# Designing a nanobody against an ArsR family regulator

The target is an ArsR family transcriptional regulator from Burkholderiaceae.

Target sequence: MKRTTYHGLAAAVPANLPDPLPEPAVSDLRLDAIFSALADPLRLTIVRRLLLESEAYDHPCSWFGFNRAKSSLTHHFKALREAGVIRQRQYGLERRSRVRTEDLDSRFPGLLQLVTAWDPPGNEQG

Starting nanobody, numbered sequentially along the chain: QVQLQESGGGLVQAGGSLRLSCAAAGRTFSLIAMGWFRQAPGKEREFVGTMLLFSDKTYYADSVKGRFIISRDNAKNTVYLQMNSLKPEDTAVYYCAAGIGNLRGFGSFTYWGQGTQVTVSS

Predicted starting complex, target first:
């Protein structure tokens, strides 16, 4: 077997994938806008959990199990999407999110690793 | 930018044990997960297990759960795969992998070792 670059397991892509909700093009990603979107512990937590714990192509808000009003959570996901950190799609009544991992790693190497290294305040590690 | 080197493979009787090592060198700050995959002759590469580097949390494929244990050195650049109660079905080339992969083995494992042969005889 010769040396190659491999991806690990791939989550199944939904057969009828809806178009993404409005987001910046890869070339329009701005580091300052991304930092502004990530300058909130809840938004950092959302992204960190998607990077470390995802086993599906994308995830609804309910997957996170936050104890917060839905209108407040919608605002946080929208802020991440408009900065280009996550991509969202509307599946009927359900909106699902995934990190734009390849886009962000390509444009801003090291950014995602820094997010995963962050230790949430007051949380038991582990 | 990251180099991985496996060691510890070999021939062992069924029921026996082996410990594989994977040393990582280079720009290791970019790694989120390290893990093990294996490939038997004529088969597709199979996920074995992973460890998140910041928390040491581990996850294993069902076929090895309870028999294989991933651990690491306190120096934090070497990950181990302890393989116990080995079966002939465990015979494969074992690969260390690392990258922006996650605990369940999904995502991008960009860096790979050369592989080490493990052969389990009956």
């Amino acid at each position: 077997m010769k040396r190659t670059t491999y991806h690990g397991l791939a989550a199944a892509v939904p057969a009828n994938l809806p178009d993404p909700l409005p987001e910046p093009a890869v070339s329009d990603l701005r580091l300052d806008a991304i930092f502004s979107a990530l300058a909130d512990p809840l938004r950092l937590t959302i992204v960190r959990r998607l990077l470390l714990e995802s086993e599906a192509y994308d995830h609804p808000c309910s997957w996170f199990g936050f104890n917060r009003a839905k209108s407040s959570l919608t605002h946080h996901f929208k802020a991440l999407r408009e900065a280009g950190v996550i991509r969202q799609r509307q599946y009927g009544l359900e909106r699902r999110s995934r990190v734009r991992t390849e886009d962000l790693d390509s444009r801003f190497p090291g950014l995602l690793q820094l997010v995963t290294a962050w230790d949430p305040p007051g949380n038991e590690q582990g | 930018q990251v180099q991985l080197q496996e060691s510890g493979g070999g021939l062992v009787q069924a029921g026996g044990s082996l410990r594989l090592s994977c040393a990582a060198a280079g720009r290791t700050f970019s790694l989120i997960a390290m893990g093990w995959f294996r490939q038997a002759p004529g088969k597709e590469r199979e996920f074995v297990g992973t460890m998140l580097l910041f928390s040491d949390k581990t996850y294993y494929a069902d076929s090895v759960k309870g028999r294989f244990i991933i651990s690491r050195d306190n120096a934090k650049n070497t990950v181990y795969l302890q393989m116990n109660s080995l079966k002939p079905e465990d015979t494969a080339v074992y690969y260390c992998a690392a990258g922006i992969g996650n605990l369940r083995g999904f995502g991008s494992f960009t860096y790979w070792g050369q592989g080490t042969q493990v052969t389990v005889s009956s």

All structures and binding changes here are computational predictions, not measurements.

## 1. Gly107→Tyr

Q: Gly107, in the binder's CDR3, forms a backbone-to-backbone hydrogen bond with target Gly8. After Gly107→Tyr, how well does the nanobody bind?

A: Far less well, the model predicts, so the starting design remains the parent. The candidate has no reliable pose. Perhaps the loop needs glycine's small size or flexibility here.

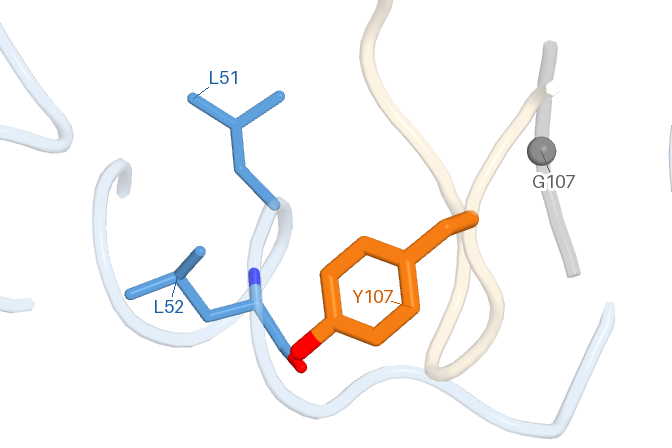
Gly107→Tyr overlaid on the parent's pose, with the old residue gray, the new one orange, and target Leu51 and Leu52 blue. In every panel, a dashed line is a polar contact in that particular model; the text counts only contacts that most of the models share.

## 2. Gly105→Arg

Q: Nearby in CDR3, the backbone of Gly105 hydrogen-bonds to that of target Leu9. Does Gly105→Arg push affinity up or down?

A: Predicted affinity goes down, and the parent stays. The model cannot place this candidate with confidence, so contacts offer no explanation. A long, charged side chain may disturb the loop's shape.

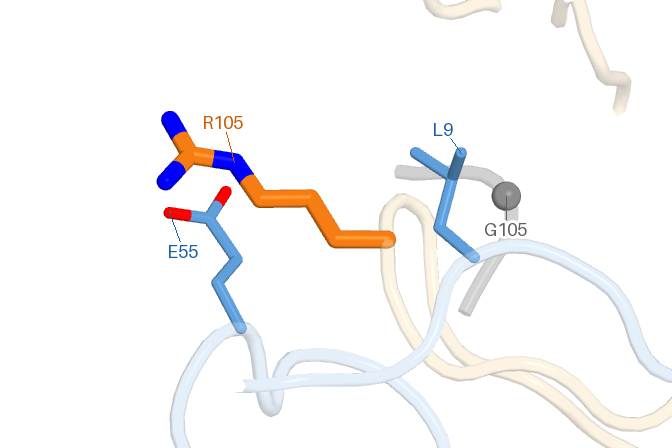
Gly105→Arg overlaid on the parent's pose, beside target Leu9 and Glu55.

## 3. Gly107→Glu

Q: Return to binder Gly107 and its backbone bond with target Gly8. Does Gly107→Glu damage the interface?

A: Yes, binding is expected to suffer badly, and the change is dropped. Again no trustworthy pose emerges. Since an aromatic and an acidic residue both fail, losing glycine itself is the likely problem.

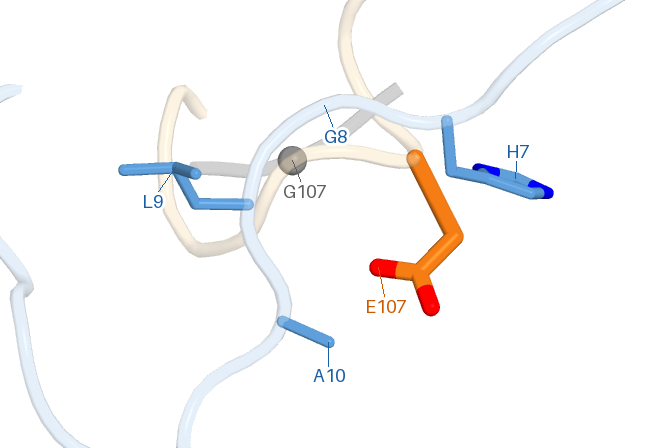
Gly107→Glu overlaid on the parent's pose, with target His7, Gly8, Leu9 and Ala10.

## 4. Phe109→Ile

Q: Phe109 in CDR3 rests against target Gly8. Is Phe109→Ile likely to harm binding?

A: No, it is predicted to help, and this candidate becomes the parent. The pose shifts, and Ile109 lies against target Arg3 and Glu102. Binder Arg27 gains a salt bridge to target Asp105, and binder Asn102 a backbone bond to target Leu51, while framework Phe37 and Phe47 leave target Gly8 and Leu9. The smaller, branched side chain may let the whole nanobody settle more favorably.

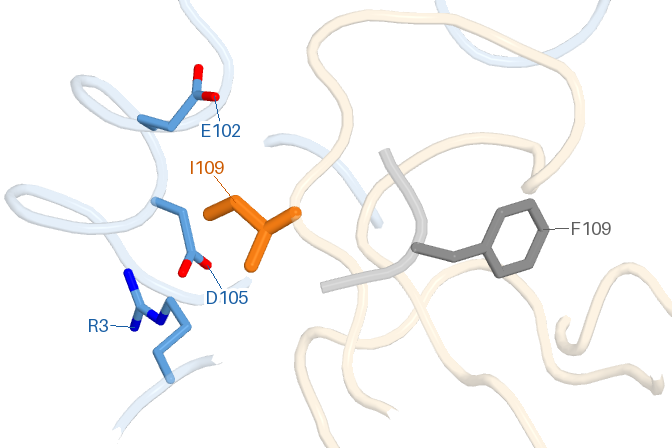
Phe109→Ile with the earlier binder overlaid on the new pose, near target Arg3, Glu102 and Asp105.

## 5. Asn102→Leu

Q: Asn102 in CDR3 hydrogen-bonds to the target backbone at Leu51, Leu52 and Ser54, and leans on target Leu52. How well does the nanobody bind after Asn102→Leu?

A: Much less well, by prediction, so asparagine stays. No dependable pose is found. Leucine is similar in size but lacks the amide, which suggests that side-chain hydrogen bonds anchor this loop.

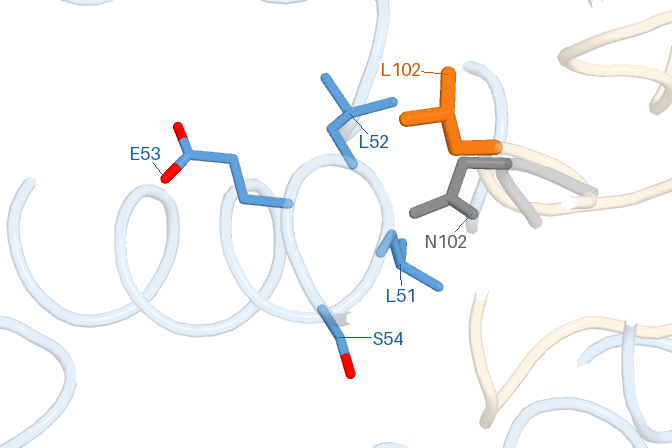
Asn102→Leu beside target Leu51, Leu52, Glu53 and Ser54.

## 6. Gly105→Tyr

Q: In the current parent, CDR3 Gly105 only grazes target Ser54 and Glu55. Which way does Gly105→Tyr move affinity?

A: Down, in the model, and glycine is kept. Tyr105 meets target Ala56 and Tyr57 and hydrogen-bonds to the latter's backbone. But the pose shifts, breaking the links from binder Arg27 to target Asp105 and from binder Leu31 to target Gln113. With arginine also unfavorable, this position seems to tolerate bulk poorly.

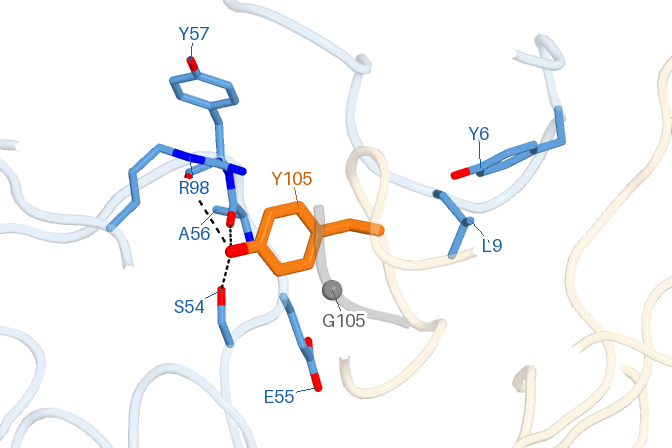
Gly105→Tyr with target Ser54, Glu55, Ala56 and Tyr57.

## 7. Gly101→Tyr

Q: Gly101 in CDR3 makes only faint contact with target Leu51. Would Gly101→Tyr damage the interface?

A: Yes, computed binding suffers, and the parent stands. The tyrosine touches target Leu51, Thr101, Asp105, Leu112 and Thr116, and hydrogen-bonds to Asp105 and Gln113. Yet the nanobody moves: its Arg27 loses target Asp105, and its Phe29 leaves target Pro109 and Gly110. Filling this space apparently displaces CDR1.

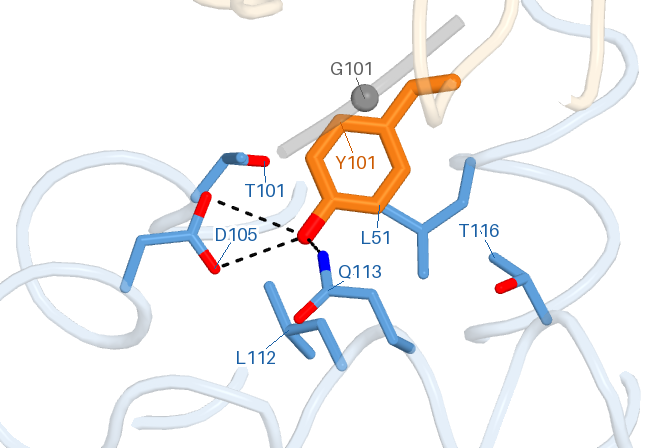
Gly101→Tyr among target Leu51, Thr101, Asp105, Leu112, Gln113 and Thr116.

## 8. Ser30→Arg

Q: Ser30 in CDR1 lightly brushes target Asp105, Gly110 and Gln113. Should we expect Ser30→Arg to be harmful?

A: No, binding is predicted to improve, and the change is carried forward. In a shifted pose, Arg30 forms a salt bridge with target Asp105 and lies against Pro109. Binder Arg27 gives up its own bridge to that aspartate, and binder Leu31 its backbone bond to target Gln113. Position 30 may be the better place from which to supply the positive charge.

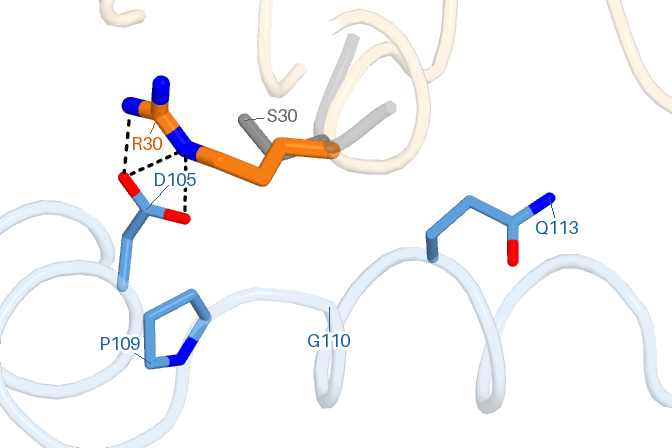
Ser30→Arg with target Asp105, Pro109, Gly110 and Gln113.

## 9. Arg30→Asn

Q: Binder Arg30 now pairs with target Asp105 and touches Pro109. After Arg30→Asn, how does binding compare?

A: It is modelled as weaker, so arginine stays. Asn30 hydrogen-bonds to target Asp105, and the backbone of binder Phe106 gains a bond to target Arg98. A short, neutral amide probably cannot replace both the charge pairing and the contact with proline.

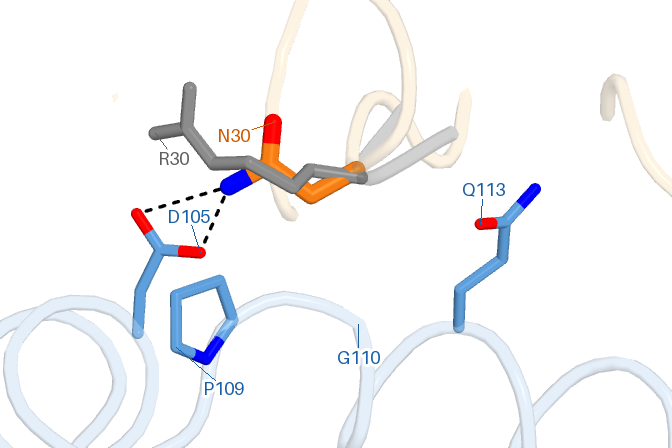
Arg30→Asn near target Asp105 and Pro109.

## 10. Arg30→Ala

Q: Take the same CDR1 arginine, engaged with target Asp105 and Pro109. Does Arg30→Ala raise or lower affinity?

A: It lowers predicted affinity, and the parent is unchanged. Ala30 hardly reaches target Asp105, Gly110 and Gln113. The pose shifts and binder Arg27 recovers its salt bridge to target Asp105, apparently without making up the loss. Serine, asparagine and alanine all trail arginine, pointing to a need for length and positive charge.

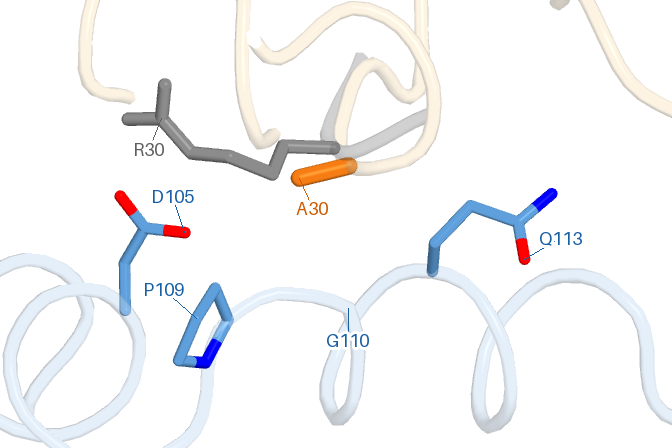
Arg30→Ala with target Asp105, Pro109, Gly110 and Gln113.

## 11. Phe54→Tyr

Q: Phe54 in CDR2 sits against target Ala117. Does Phe54→Tyr hurt the interface?

A: No, predicted binding holds about level, and the parent is retained. Tyr54 hydrogen-bonds to target Arg48 and contacts target Leu52, Thr116 and Ala117. The added contacts bring no clear gain, possibly because stripping water from the hydroxyl offsets them.

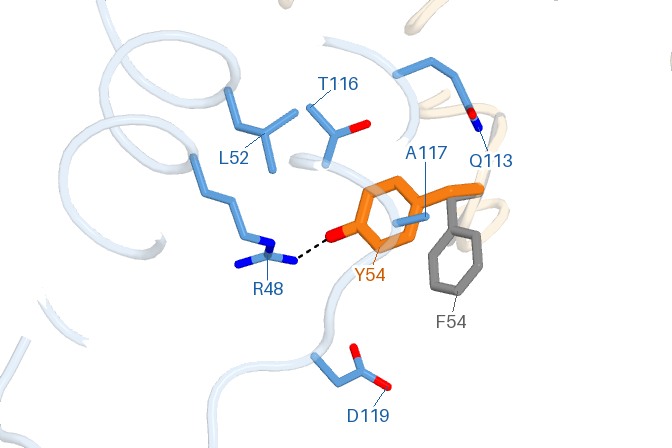
Phe54→Tyr with target Arg48, Leu52, Thr116 and Ala117.

## 12. Leu31→Asn

Q: Leu31 in CDR1 has just a glancing contact with target Gln113. Is Leu31→Asn likely to harm binding?

A: Yes, severely in the prediction, so leucine remains. Asn31 has no consistent target contact. Binder Phe29 loses target Gly110, and binder Asn102 and Arg104 lose hydrogen bonds to the backbones of target Leu51 and Leu52, respectively. Leu31 may support the binding loops from within the nanobody, a job poorly suited to a polar residue.

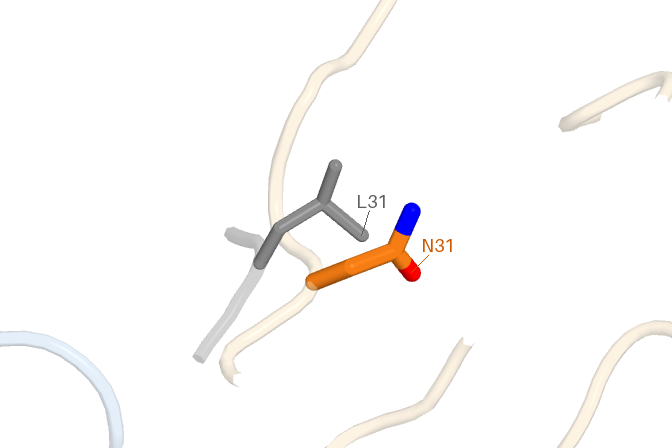
Leu31→Asn, with no target residue close enough to be drawn.

## 13. Leu52→Asn

Q: The binder's Leu52, in CDR2, touches the target's own Leu52. How well does the nanobody bind after Leu52→Asn?

A: Far less well, according to the model, and the change is discarded. Asn52 still meets the target leucine, but the pose moves, separating binder Arg30, Ile100 and Ile109 from target Pro109, Leu112 and Glu102, respectively. An amide is probably a poor partner for this hydrophobic spot.

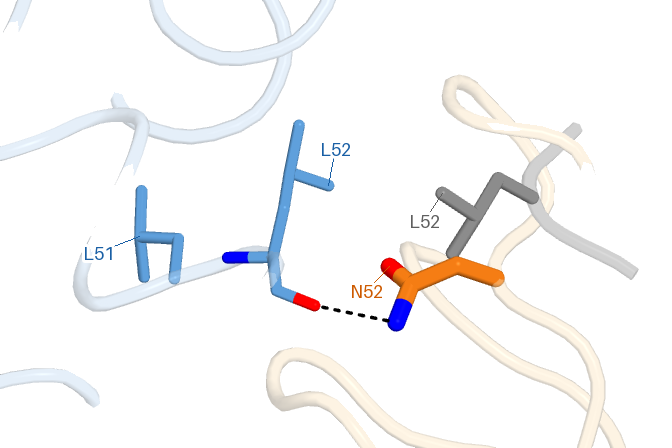
Binder Leu52→Asn beside target Leu51 and Leu52.

## 14. Phe54→Val

Q: Back in CDR2, Phe54 still rests on target Ala117. Would you expect Phe54→Val to send affinity up or down?

A: Up, by a large predicted margin, making this candidate the parent. Val54 nestles against target Leu52. Binder Ile100 loses target Leu112, and binder Gly105 loses a backbone bond with target Ser54. A compact hydrophobic group may fit beside the target leucine better than either aromatic ring, though the contacts alone do not explain so large a gain.

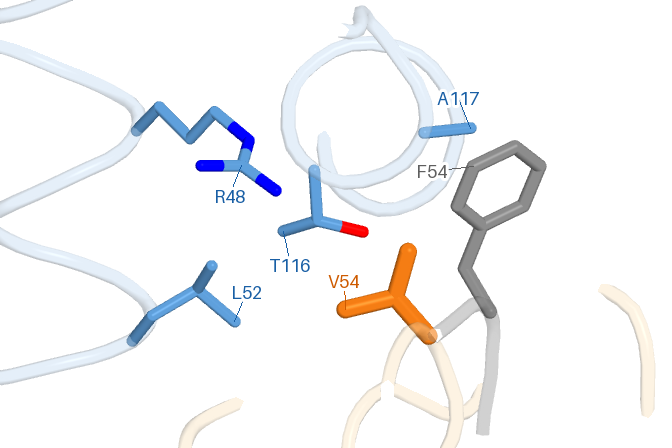
Phe54→Val with target Arg48, Leu52, Thr116 and Ala117.

## 15. Gly101→Gln

Q: CDR3 Gly101 still only skims target Leu51. Does Gly101→Gln damage the interface?

A: Yes, binding is expected to weaken, so glycine stays. The glutamine touches target Leu51 and Thr101 and hydrogen-bonds to the threonine. As the pose shifts, binder Ile109 leaves target Thr101 and Asp105, and binder Arg104 loses its bond to the backbone of target Leu52. As with tyrosine, a sizeable side chain here seems to cost better contacts elsewhere.

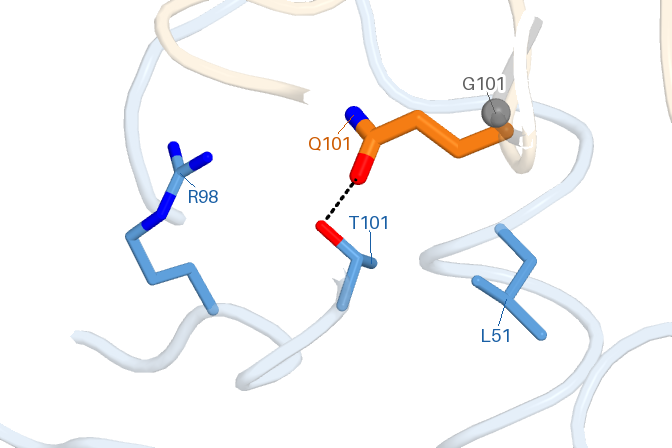
Gly101→Gln with target Leu51, Arg98 and Thr101.

## 16. Ile100→Val

Q: Ile100 in CDR3 lies against target Asp105. Is Ile100→Val likely to be harmful?

A: No, it is predicted to be roughly neutral, and the parent keeps isoleucine. Val100 maintains the contact with target Asp105, so isoleucine's extra carbon probably contributes little.

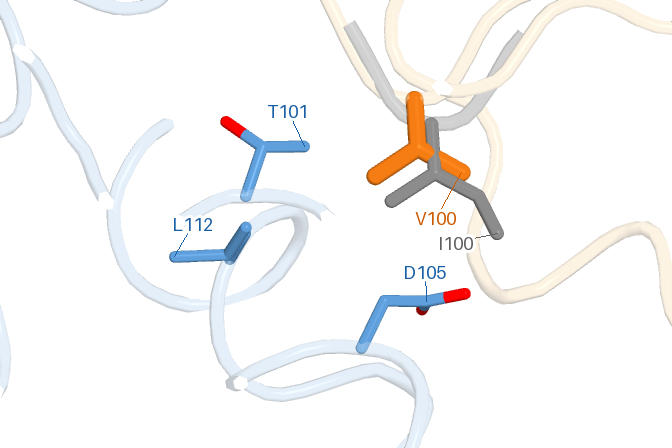
Ile100→Val near target Thr101, Asp105 and Leu112.

## 17. Ile109→Pro

Q: Ile109 in CDR3 now contacts target Thr101, Glu102 and Asp105. After Ile109→Pro, how well does the nanobody bind?

A: Less well, the model suggests, and isoleucine is retained. Pro109 touches target Tyr6 in place of those helical residues. Its ring restricts the backbone and may lack the reach to engage the helix.

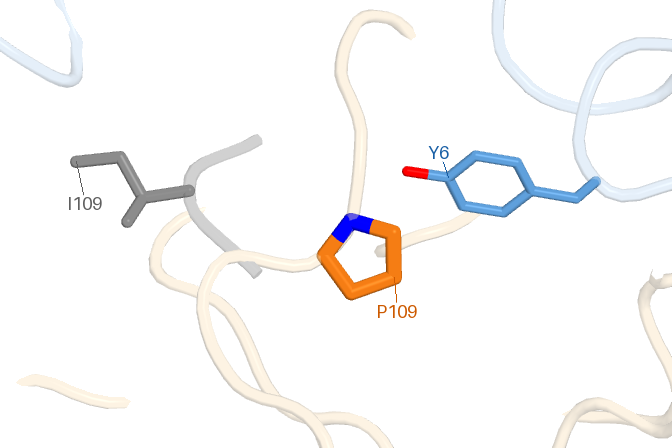
Ile109→Pro with the earlier binder overlaid on the new pose, beside target Tyr6.

## 18. Asn102→Leu

Q: In this parent, CDR3 Asn102 hydrogen-bonds to the backbones of target Leu51 and Ser54 and touches target Leu52. With Arg30 and Val54 now in the binder, does Asn102→Leu push affinity up or down?

A: Sharply down, as predicted before, and the parent stands. Leu102 lies against target Glu55 in a shifted pose. Binder Arg30 and Phe37 lose target Pro109 and Tyr6, and binder Arg104 loses its bond to the backbone of target Leu52. The same result in two parents strengthens the inference that the amide anchors CDR3.

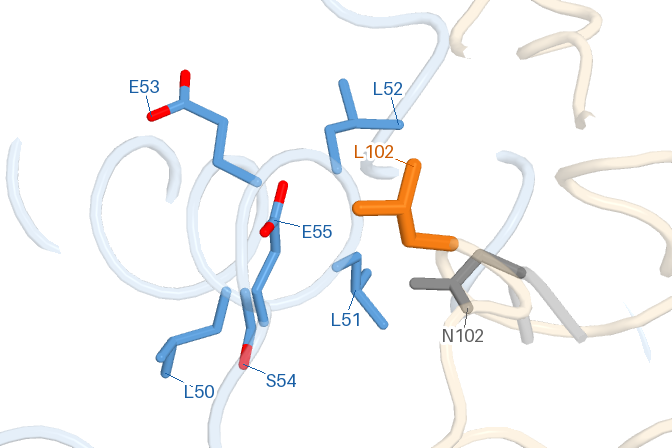
Asn102→Leu with target Leu51, Leu52, Ser54 and Glu55.

## What this target wants from a binder

The best design carries Ser30→Arg/Phe54→Val/Phe109→Ile. It is predicted to bind far better than the start, and its interface is modelled with confidence.

Final sequence: QVQLQESGGGLVQAGGSLRLSCAAAGRTFRLIAMGWFRQAPGKEREFVGTMLLVSDKTYYADSVKGRFIISRDNAKNTVYLQMNSLKPEDTAVYYCAAGIGNLRGFGSITYWGQGTQVTVSS

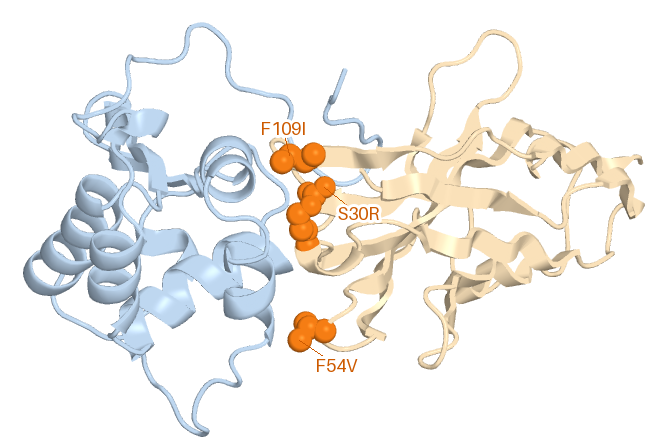
The whole final complex, with the target pale blue, the binder pale orange, and side chains that differ from the start as orange spheres.

Around target Leu52, the predictions favor aliphatic side chains from CDR2: leucine at binder position 52, and valine over an aromatic ring at 54. The target backbone there calls for hydrogen-bonding partners, notably binder Asn102. Binder Arg104, never varied, also bonds to that backbone and forms a salt bridge with target Glu55.

Around target Asp105, they favor arginine at binder position 30 and isoleucine over phenylalanine or proline at 109, with either isoleucine or valine at 100. Binder Phe29, Ile32 and Phe106 add hydrophobic contacts around target Pro109, Leu112 and Val13, respectively, though alternatives are untested.

The predictions argue against swapping binder Leu31 or Leu52 for polar asparagine, removing the amide of Asn102, or putting large side chains on the CDR3 glycines at 101, 105 and 107. New contacts at one position can come with weaker predicted binding when they unseat the rest of the nanobody.